The surface this binder covers, on a bacterial DUF4160 domain-containing protein, is part loop and part helix. The loops offer greasy isoleucines close to acidic glutamates; the helix offers a tryptophan and a histidine, with arginines nearby. A binder here has to satisfy both oily and charged ground.

The binder is a nanobody, a single antibody domain that reaches its target mainly through three loops, CDR1 to CDR3. Structures and binding outcomes alike are computed inferences in this document, not observations.

Target sequence, possibly one domain of a longer protein: MTRLHHNRNWKIEVFGREHGIPHFHLRWPDGRASIAIETLEVIIGNPPTIIIAEAREWAEINRERLWSAWHELNRR

Starting nanobody sequence: QVQLQESGGGLVQAGGSLRLSCAASGSTFSFNQMGWYRQAPGKQRELVAHSYLKGYAYYADSVKGRFTISRDNAKNTVYLQMNSLKPEDTAVYYCNAALYSPNFEETEYWGQGTQVTVSS

A model of the two together, with the target as the first chain:
């Protein structure tokens, strides 16, 4: 697992040994979600509107970091 | 029903180029991921490159700068342009495609492979 970003309200992590569409995990105090790296769509979970909006803004800027972490941790 | 058909393999001298193609038939949808793997005798199969639906491409370190993956989503076809070929690139090259369902489930398809032989 690699933590790519955090603040007091939420964090973004990429896990190894995952399968399915390339994705990252968005965590906040009351829950978590899986977000597709390519589309930034929510796959699993129901993040609050403010949290997913902020996470998407970060992810747009850091798309290459997310892709790199995915391939490094989920190498074939 | 879905079938992947590779073409473009063959024998080439070191320093040469080849272009592999892989066409998917039996599908009316675009795959989330298409790519190439290779397996040399006595070695494990390894990822060479992935192309994702919106254009992101991943390359293994051993081929970066020499190989270029591209895809034509309208034709469900992926290409691998292989330049500056080395004897170490000799392998059977396999086409791979993946479709992910809304429920985070994955369906994966494989071609039969095409031989690439690079002579010194």
């Amino acid at each position: 697992m690699t933590r790519l970003h955090h603040n007091r309200n939420w964090k973004i992590e990429v896990f190894g040994r995952e399968h399915g569409i390339p994705h990252f995990h968005l965590r906040w105090p009351d829950g978590r979600a899986s977000i597709a790296i390519e589309t930034l769509e929510v796959i699993i979970g129901n993040p609050p509107t403010i949290i997913i909006a902020e996470a998407r803004e970060w992810a747009e800027i850091n798309r290459e970091r997310l892709w790199s972490a995915w391939h490094e941790l989920n190498r074939r | 029903q879905v079938q992947l058909q590779e073409s473009g393999g063959g024998l080439v001298q070191a320093g040469g180029s080849l272009r592999l193609s892989c066409a998917a038939s039996g599908s009316t949808f675009s795959f989330n991921q298409m790519g190439w793997y290779r397996q040399a005798p006595g070695k494990q199969r390894e990822l060479v490159a992935h192309s994702y639906l919106k254009g992101y491409a991943y390359y293994a370190d051993s081929v970066k700068g020499r190989f270029t993956i591209s895809r034509d989503n309208a034709k469900n076809t992926v290409y691998l342009q292989m330049n500056s070929l080395k004897p170490e690139d000799t392998a059977v090259y396999y086409c791979n495609a993946a479709l992910y369902s809304p429920n985070f489930e994955e369906t994966e398809y494989w071609g039969q492979g095409t031989q690439v032989t690079v002579s010194s």

Numbering runs sequentially along each chain, so it differs from standard antibody schemes. On the target, the loop part of the site comprises Gly20 to Pro22, Glu38, Thr39, Glu41 to Ile43 and Arg76; the helical part comprises Arg63, Glu64, Trp67, Ser68 and His71. The starting nanobody has no reliable modelled placement on this surface, so its own contacts are unknown. It serves as the first parent.

### Candidate 1: Y56D/F104Y

The Y56D/F104Y change is predicted to hurt binding. Residue 56 is in CDR2 and residue 104 in CDR3. Neither the parent nor the candidate has a dependable modelled pose, so the contacts cannot explain the drop or divide the blame. The parent stays as it is.

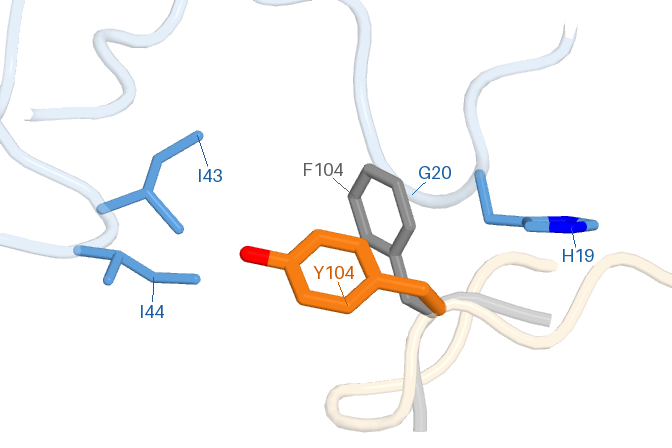
F104Y in close-up near target residues Gly20, Ile43 and Ile44, with the old side chain gray, the new one orange, the target's residues blue, and the old binder laid onto the new pose. Only one of the repeated predictions is pictured each time, with dashes for its possible hydrogen bonds; the text follows the consensus of the predictions, so the two can differ.

### Candidate 2: L53F/F104W

Mutant L53F/F104W is classed, by prediction, as affinity-neutral. In CDR2, Phe53 only grazes the target's Glu38. In CDR3, Trp104 lies against Ile21 and Ile43, a sensible match of a large aromatic ring to greasy side chains. With no reliable parent pose to compare, it is unclear why this brings no gain. Neither mutation is kept.

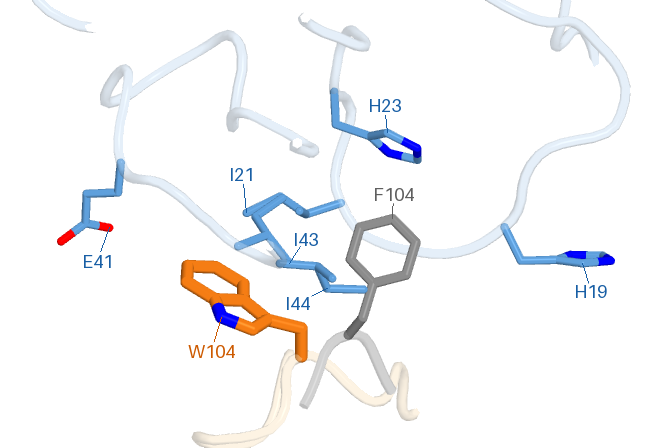
F104W in close-up, with target residues Ile21, Glu41 and Ile43.

### Candidate 3: K54L

Put simply, K54L is predicted to make this binder stick to the target more tightly. The change is in CDR2. Leu54 rests against the target's Glu38, and its backbone hydrogen-bonds to the same residue. What Lys54 does in the parent is unknown. Charge alone would favor lysine beside a glutamate, so the gain probably has another source, perhaps leucine's greasier side chain. K54L is carried forward into the new parent.

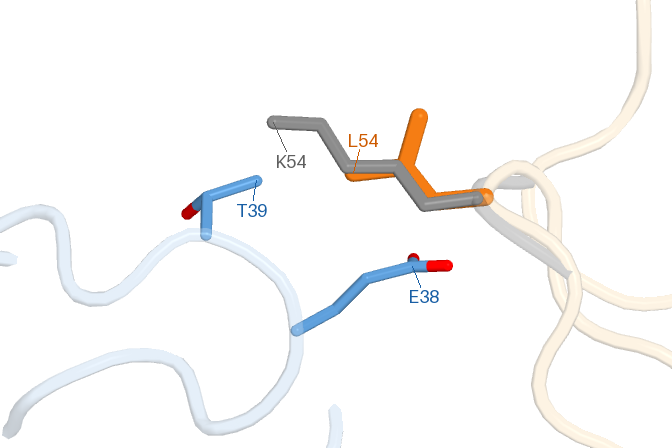
K54L in close-up, with target residues Glu38 and Thr39.

### Candidate 4: Q33M/F104W

Relative to the parent, Q33M/F104W strengthens the predicted association with the target. Residue 33, in CDR1, makes no lasting contact either as glutamine or as methionine. At 104, Phe touches Ile43, while Trp reaches Ile21, Glu41 and Ile43. The broader ring may help by covering more of the greasy loop, but the two mutations arrive together and neither is isolated. Both are carried forward.

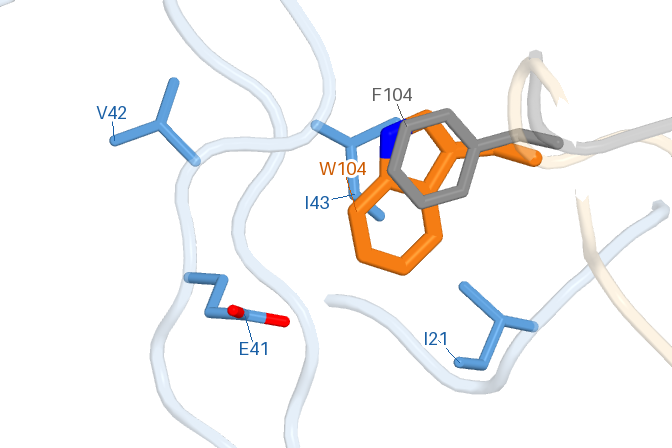
F104W in close-up, with target residues Ile21, Glu41 and Ile43.

### Candidate 5: M33V/L54T/W104F

Once M33V/L54T/W104F is in the sequence, affinity is expected to be far lower. The parent's Leu54 contacts at Glu38 and its Trp104 contacts at Ile21, Glu41 and Ile43 can no longer be modelled with confidence. Phe104 has already appeared in a well-placed parent, so it seems unlikely to be the whole problem. The smaller, more polar Thr54 is another suspect, but the trio cannot be separated. The parent is unchanged.

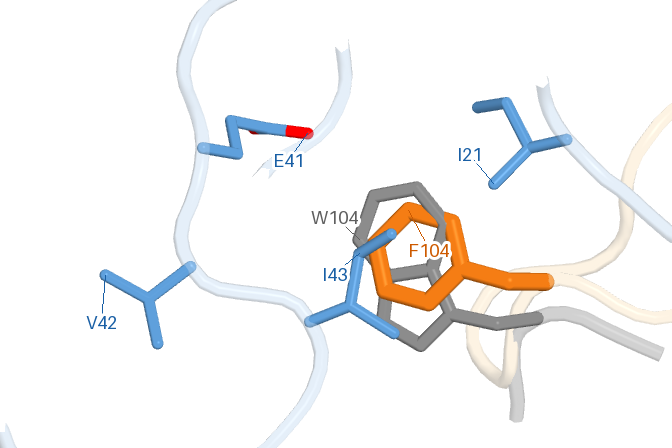
W104F in close-up, with target residues Ile21, Glu41 and Ile43.

### Candidate 6: W104Y

The W104Y change is predicted to be neutral for binding. Tyr104 shifts its contacts from Ile21, Glu41 and Ile43 to Ile43 and Ile44. Elsewhere, the binder's framework residue Tyr37 loses its packing against Arg76 and its side chain's hydrogen bond to that residue's backbone. Tyrosine is still aromatic, which may be why the greasy contact survives. Trp104 remains in the parent.

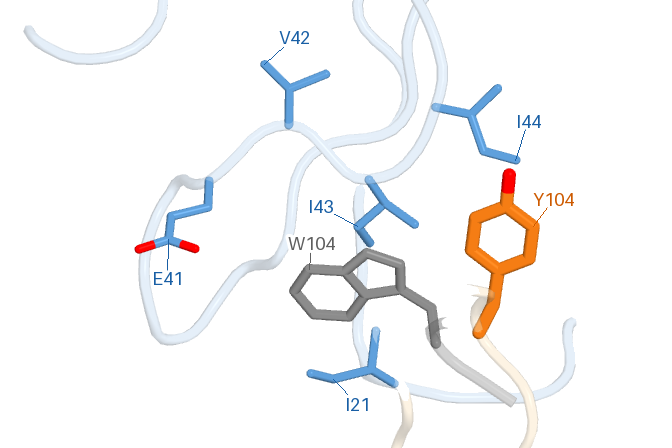
W104Y in close-up, with target residues Ile21, Glu41, Ile43 and Ile44.

### Candidate 7: L53I/Y56D/Y58Q

Mutant L53I/Y56D/Y58Q is classed, by prediction, as strongly affinity-reducing. All three positions are in CDR2. In the parent, the backbone of Leu53 hydrogen-bonds to Glu38, Tyr56 lies against Trp67, and Tyr58 against His71. The candidate has no trustworthy pose. Two aromatic rings disappear from the helix side at once, a plausible cause, though no single mutation can be blamed. None is kept.

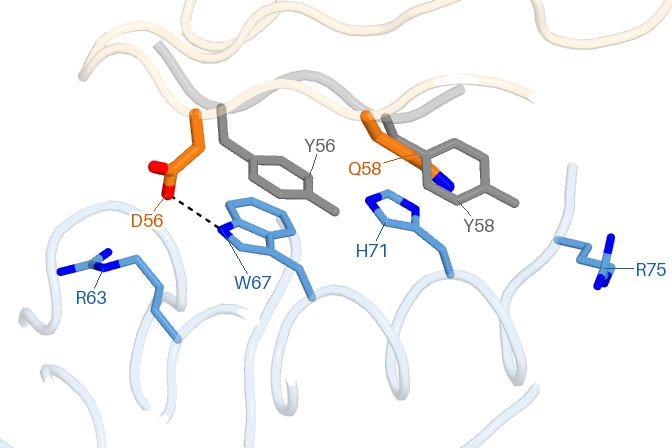
Y56D and Y58Q in close-up, with target residues Arg63, Trp67 and His71.

### Candidate 8: Y56D

Put simply, Y56D is predicted to make this binder stick to the target less tightly. Yet the new contacts look attractive: Asp56 keeps touching Trp67, adds a hydrogen bond to it, and forms a salt bridge with Arg63, as opposite charges should. Binder residues Leu47 and His50 also gain contact with His71. Against that, Tyr52 loses its packing on Pro22 and His71, and Tyr37 no longer bonds to the backbone of Arg76, though it still hydrogen-bonds to that residue. The contacts do not settle why the balance is unfavorable. Tyr56 stays in the parent.

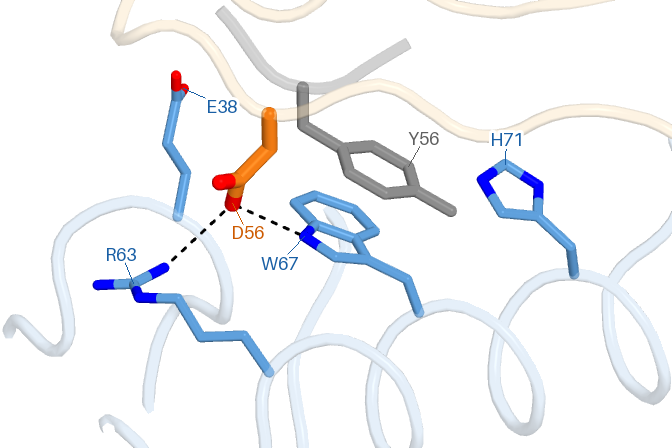
Y56D in close-up, with target residues Glu38, Arg63, Trp67 and His71.

### Candidate 9: Y56D/A57I/W104Y

Relative to the parent, Y56D/A57I/W104Y strengthens the predicted association with the target. Asp56 again pairs with Arg63 and engages Trp67. Ile57 makes no lasting contact. Tyr104 touches Ile21 and Ile43 and gains a backbone-to-backbone hydrogen bond with Ile21, giving up Trp104's contact with Glu41. Tyr52 now meets Glu38 instead of Pro22 and His71.

Y56D alone was predicted to hurt and W104Y alone to be neutral, so the benefit appears to depend on the combination or on A57I, which is untested by itself. All three are carried forward.

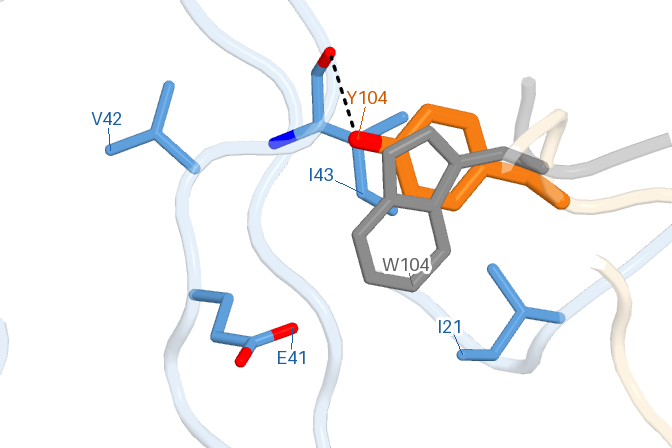
W104Y in close-up, with target residues Ile21, Glu41 and Ile43.

### Candidate 10: D56L/Y58D/Y104H

Once D56L/Y58D/Y104H is in the sequence, affinity is expected to be far lower. The parent has Asp56 paired with Arg63, Tyr58 against Trp67, Ser68 and His71, and Tyr104 on Ile21 and Ile43. None of these can be placed reliably in the candidate. Leucine at 56 cannot form a salt bridge, which may contribute, but the three effects are entangled. The parent stands.

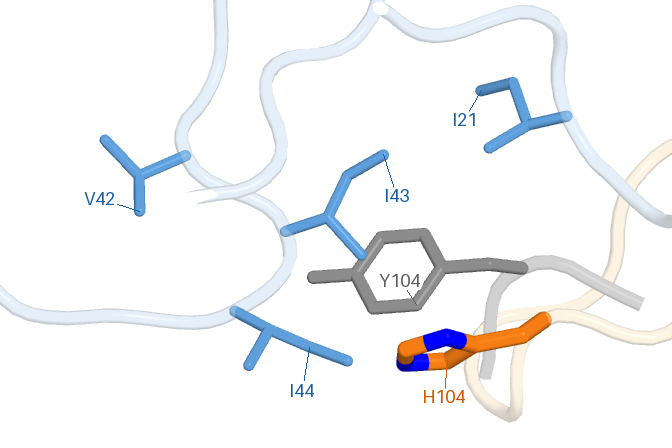
Y104H in close-up, with the variant laid onto the earlier design's pose near target residues Ile21, Ile43 and Ile44.

### Candidate 11: L53D/Y100R

The L53D/Y100R change is predicted to hurt binding badly. In the parent, Leu53's backbone bonds to Glu38, while Tyr100 in CDR3 covers Gly20, Ile21 and Pro22. Both interactions lose their reliable placement. Asp53 would bring negative charge toward an acidic glutamate, a likely source of repulsion, but Y100R could matter just as much. Neither mutation is kept.

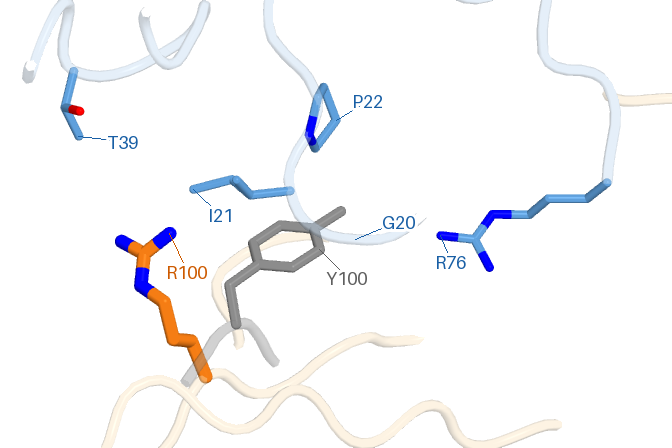
Y100R in close-up, with the variant laid onto the earlier design's pose near target residues Gly20, Ile21 and Pro22.

### Candidate 12: A98M

Mutant A98M is classed, by prediction, as strongly affinity-reducing. Ala98, in CDR3, has only a marginal contact with the target's Arg76 in the parent. With methionine there, the model offers no dependable pose. So large a loss from so peripheral a residue is not explained by the contacts. Ala98 stays.

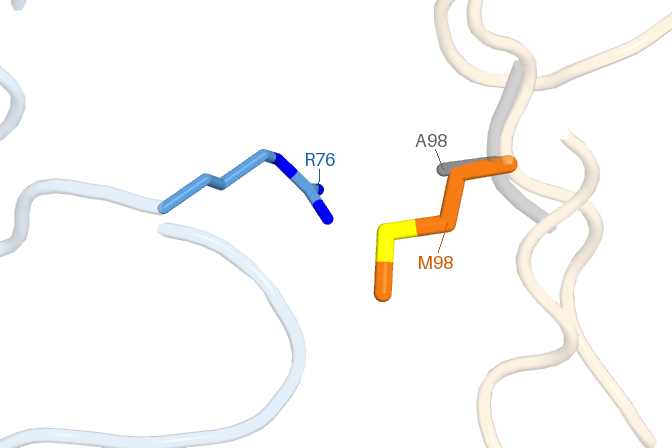
A98M in close-up, with the variant laid onto the earlier design's pose near target residue Arg76.

### Candidate 13: S30I/A98M/E106V

Put simply, S30I/A98M/E106V is predicted to make this binder stick to the target more tightly. Ile30, in CDR1, has no lasting contact, just like the serine before it. Met98 now lies against Arg76. In CDR3, Glu106 gives up a salt bridge with Arg76, while Val106 keeps contact with Gly20 and adds Ile21. Tyr100 loses its touch on Pro22.

Valine's greasy side chain suits Ile21, which may offset the lost charge pair. A98M alone was predicted to be very harmful, so its effect depends on its companions; which one matters is unresolved. All three are carried forward.

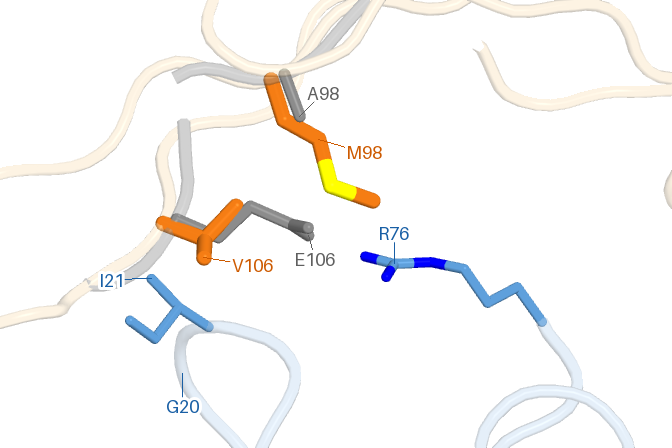
E106V and A98M in close-up, with target residues Gly20, Ile21 and Arg76.

### Candidate 14: L54K/Y58L/Y100L

Relative to the parent, L54K/Y58L/Y100L greatly weakens the predicted association with the target. The parent has Leu54 on Glu38, Tyr58 on Trp67 and His71, and Tyr100 on Ile21. The candidate has no reliable pose. Leucine is greasy but lacks tyrosine's aromatic ring and hydroxyl, so it may be a poor stand-in at 58 and 100. L54K also undoes an earlier gain, and the shares cannot be separated. The parent is unchanged.

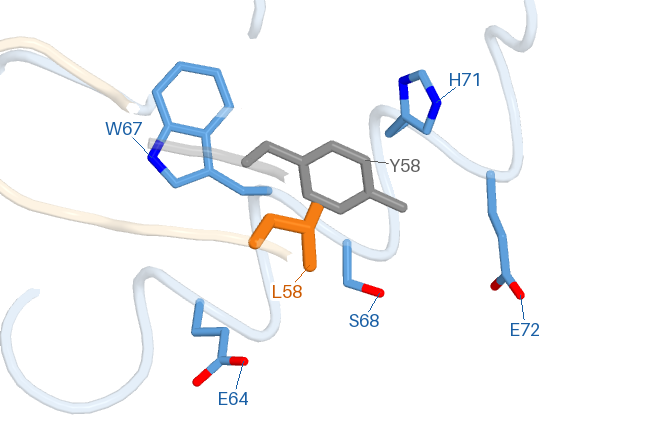
Y58L in close-up, with target residues Glu64, Trp67, Ser68 and His71.

### Candidate 15: Y58R/Y100H/Y104Q

Once Y58R/Y100H/Y104Q is in the sequence, affinity is expected to be far lower. Three tyrosines change together: Tyr58 on the helix side, and Tyr100 and Tyr104 around Ile21. Their contacts lose any dependable placement, including Tyr104's with Ile43. More polar or charged side chains probably suit the isoleucines poorly, though the mutations are not tested apart. None is kept.

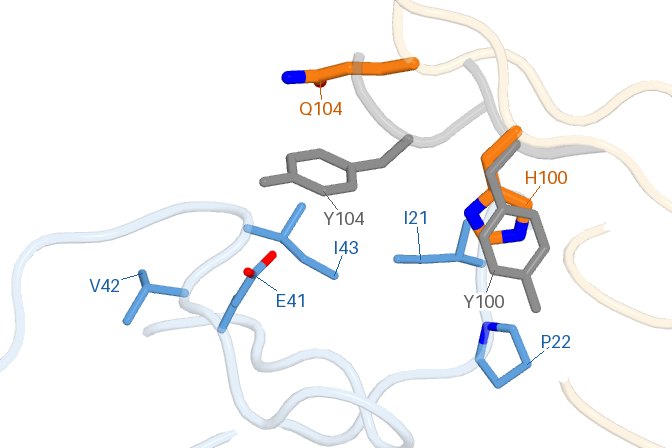
Y104Q and Y100H in close-up, with the variant laid onto the earlier design's pose near target residues Ile21, Pro22 and Ile43.

### Candidate 16: L54Q/Y100L/E108R

The L54Q/Y100L/E108R change is predicted to hurt binding badly. Beyond Leu54 at Glu38 and Tyr100 at Ile21, the parent has Glu108, in CDR3, forming a salt bridge with Arg76. Arg108 would set positive charge against positive charge, a plausible penalty, but one mixed with the other two changes. The pose is again unreliable, and the parent stands.

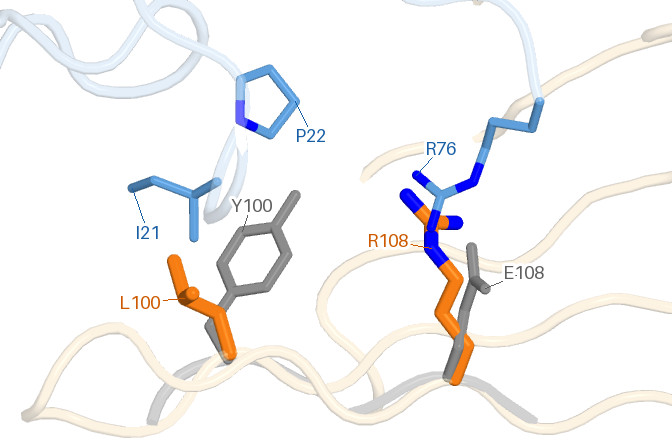
E108R and Y100L in close-up, with the variant laid onto the earlier design's pose near target residues Ile21, Pro22 and Arg76.

### Candidate 17: Y52H

Mutant Y52H is classed, by prediction, as affinity-reducing. In the parent, CDR2's Tyr52 lies against Trp67 and His71 and hydrogen-bonds to His71. His52 keeps only the Trp67 contact, although Tyr100 regains Pro22. The smaller ring's loss of His71 is the likely reason, and here a single mutation isolates the effect. Tyr52 stays.

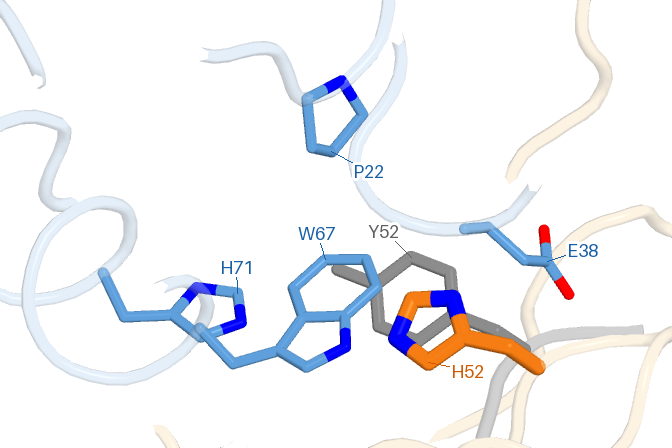
Y52H in close-up, with target residues Pro22, Glu38, Trp67 and His71.

### Candidate 18: H50Y/L54Y

Put simply, H50Y/L54Y is predicted to make this binder stick to the target much less tightly. The parent's His50 touches His71, and Leu54 sits on Glu38; neither replacement has a dependable pose. Tyrosine is bulkier than either original, so crowding is possible, but the pair cannot be split. The parent is unchanged.

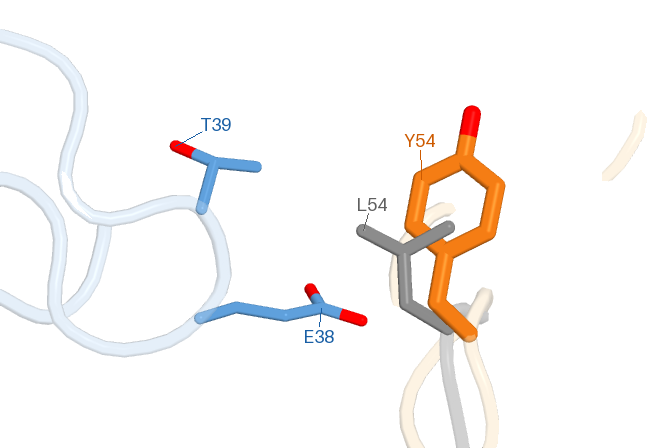
L54Y in close-up, with the variant laid onto the earlier design's pose near target residues Glu38 and Thr39.

### The resulting design

The overall best is the S30I/A98M/E106V candidate, which also carries Q33M, K54L, Y56D, A57I and F104Y relative to the start. It is predicted to bind far better than the starting nanobody, with a confident modelled interface. Y56D/F104Y, predicted to hurt at the outset, is present here in a different context.

Final nanobody sequence: QVQLQESGGGLVQAGGSLRLSCAASGSTFIFNMMGWYRQAPGKQRELVAHSYLLGDIYYADSVKGRFTISRDNAKNTVYLQMNSLKPEDTAVYYCNAMLYSPNYEVTEYWGQGTQVTVSS

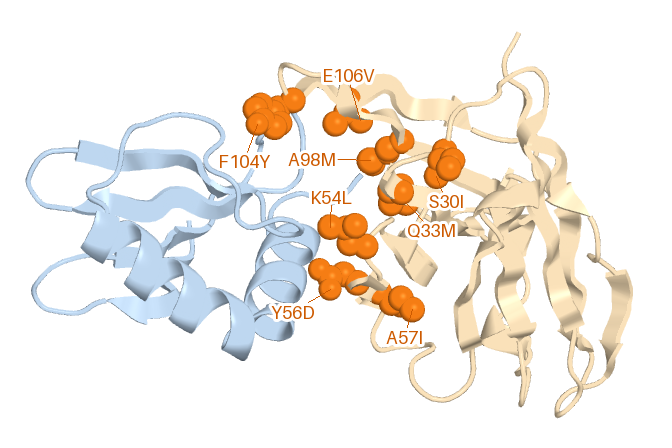
The whole final complex, with the target pale blue, the binder pale orange, and the side chains that differ from the start shown as orange spheres.

### What this surface asks of a binder

On the helix side, the predictions favor tyrosine at 52 and 58, against Trp67 and His71. The case for Tyr52 rests on a single mutation; every replacement of Tyr58 came in a group. Aspartate at 56 pairs with Arg63, but it helps only in company. His50 is best left alone, with the same doubt about grouping.

At Glu38, leucine at 54 is the clearest preference: it gains on its own, and every later departure from it appears in a much weaker candidate. Avoid acid at 53.

Around Ile21 and Ile43, position 104 wants an aromatic side chain; Phe, Trp and Tyr all appear in well-placed designs, while His and Gln appear only in failing groups. Keep Tyr100, and favor a small greasy residue at 106. Near Arg76, keep Glu108 and avoid added positive charge. Methionine at 98 is favored only alongside S30I and E106V.

The broadest lesson is context: test mutations singly where possible, and retest them when their neighbors change.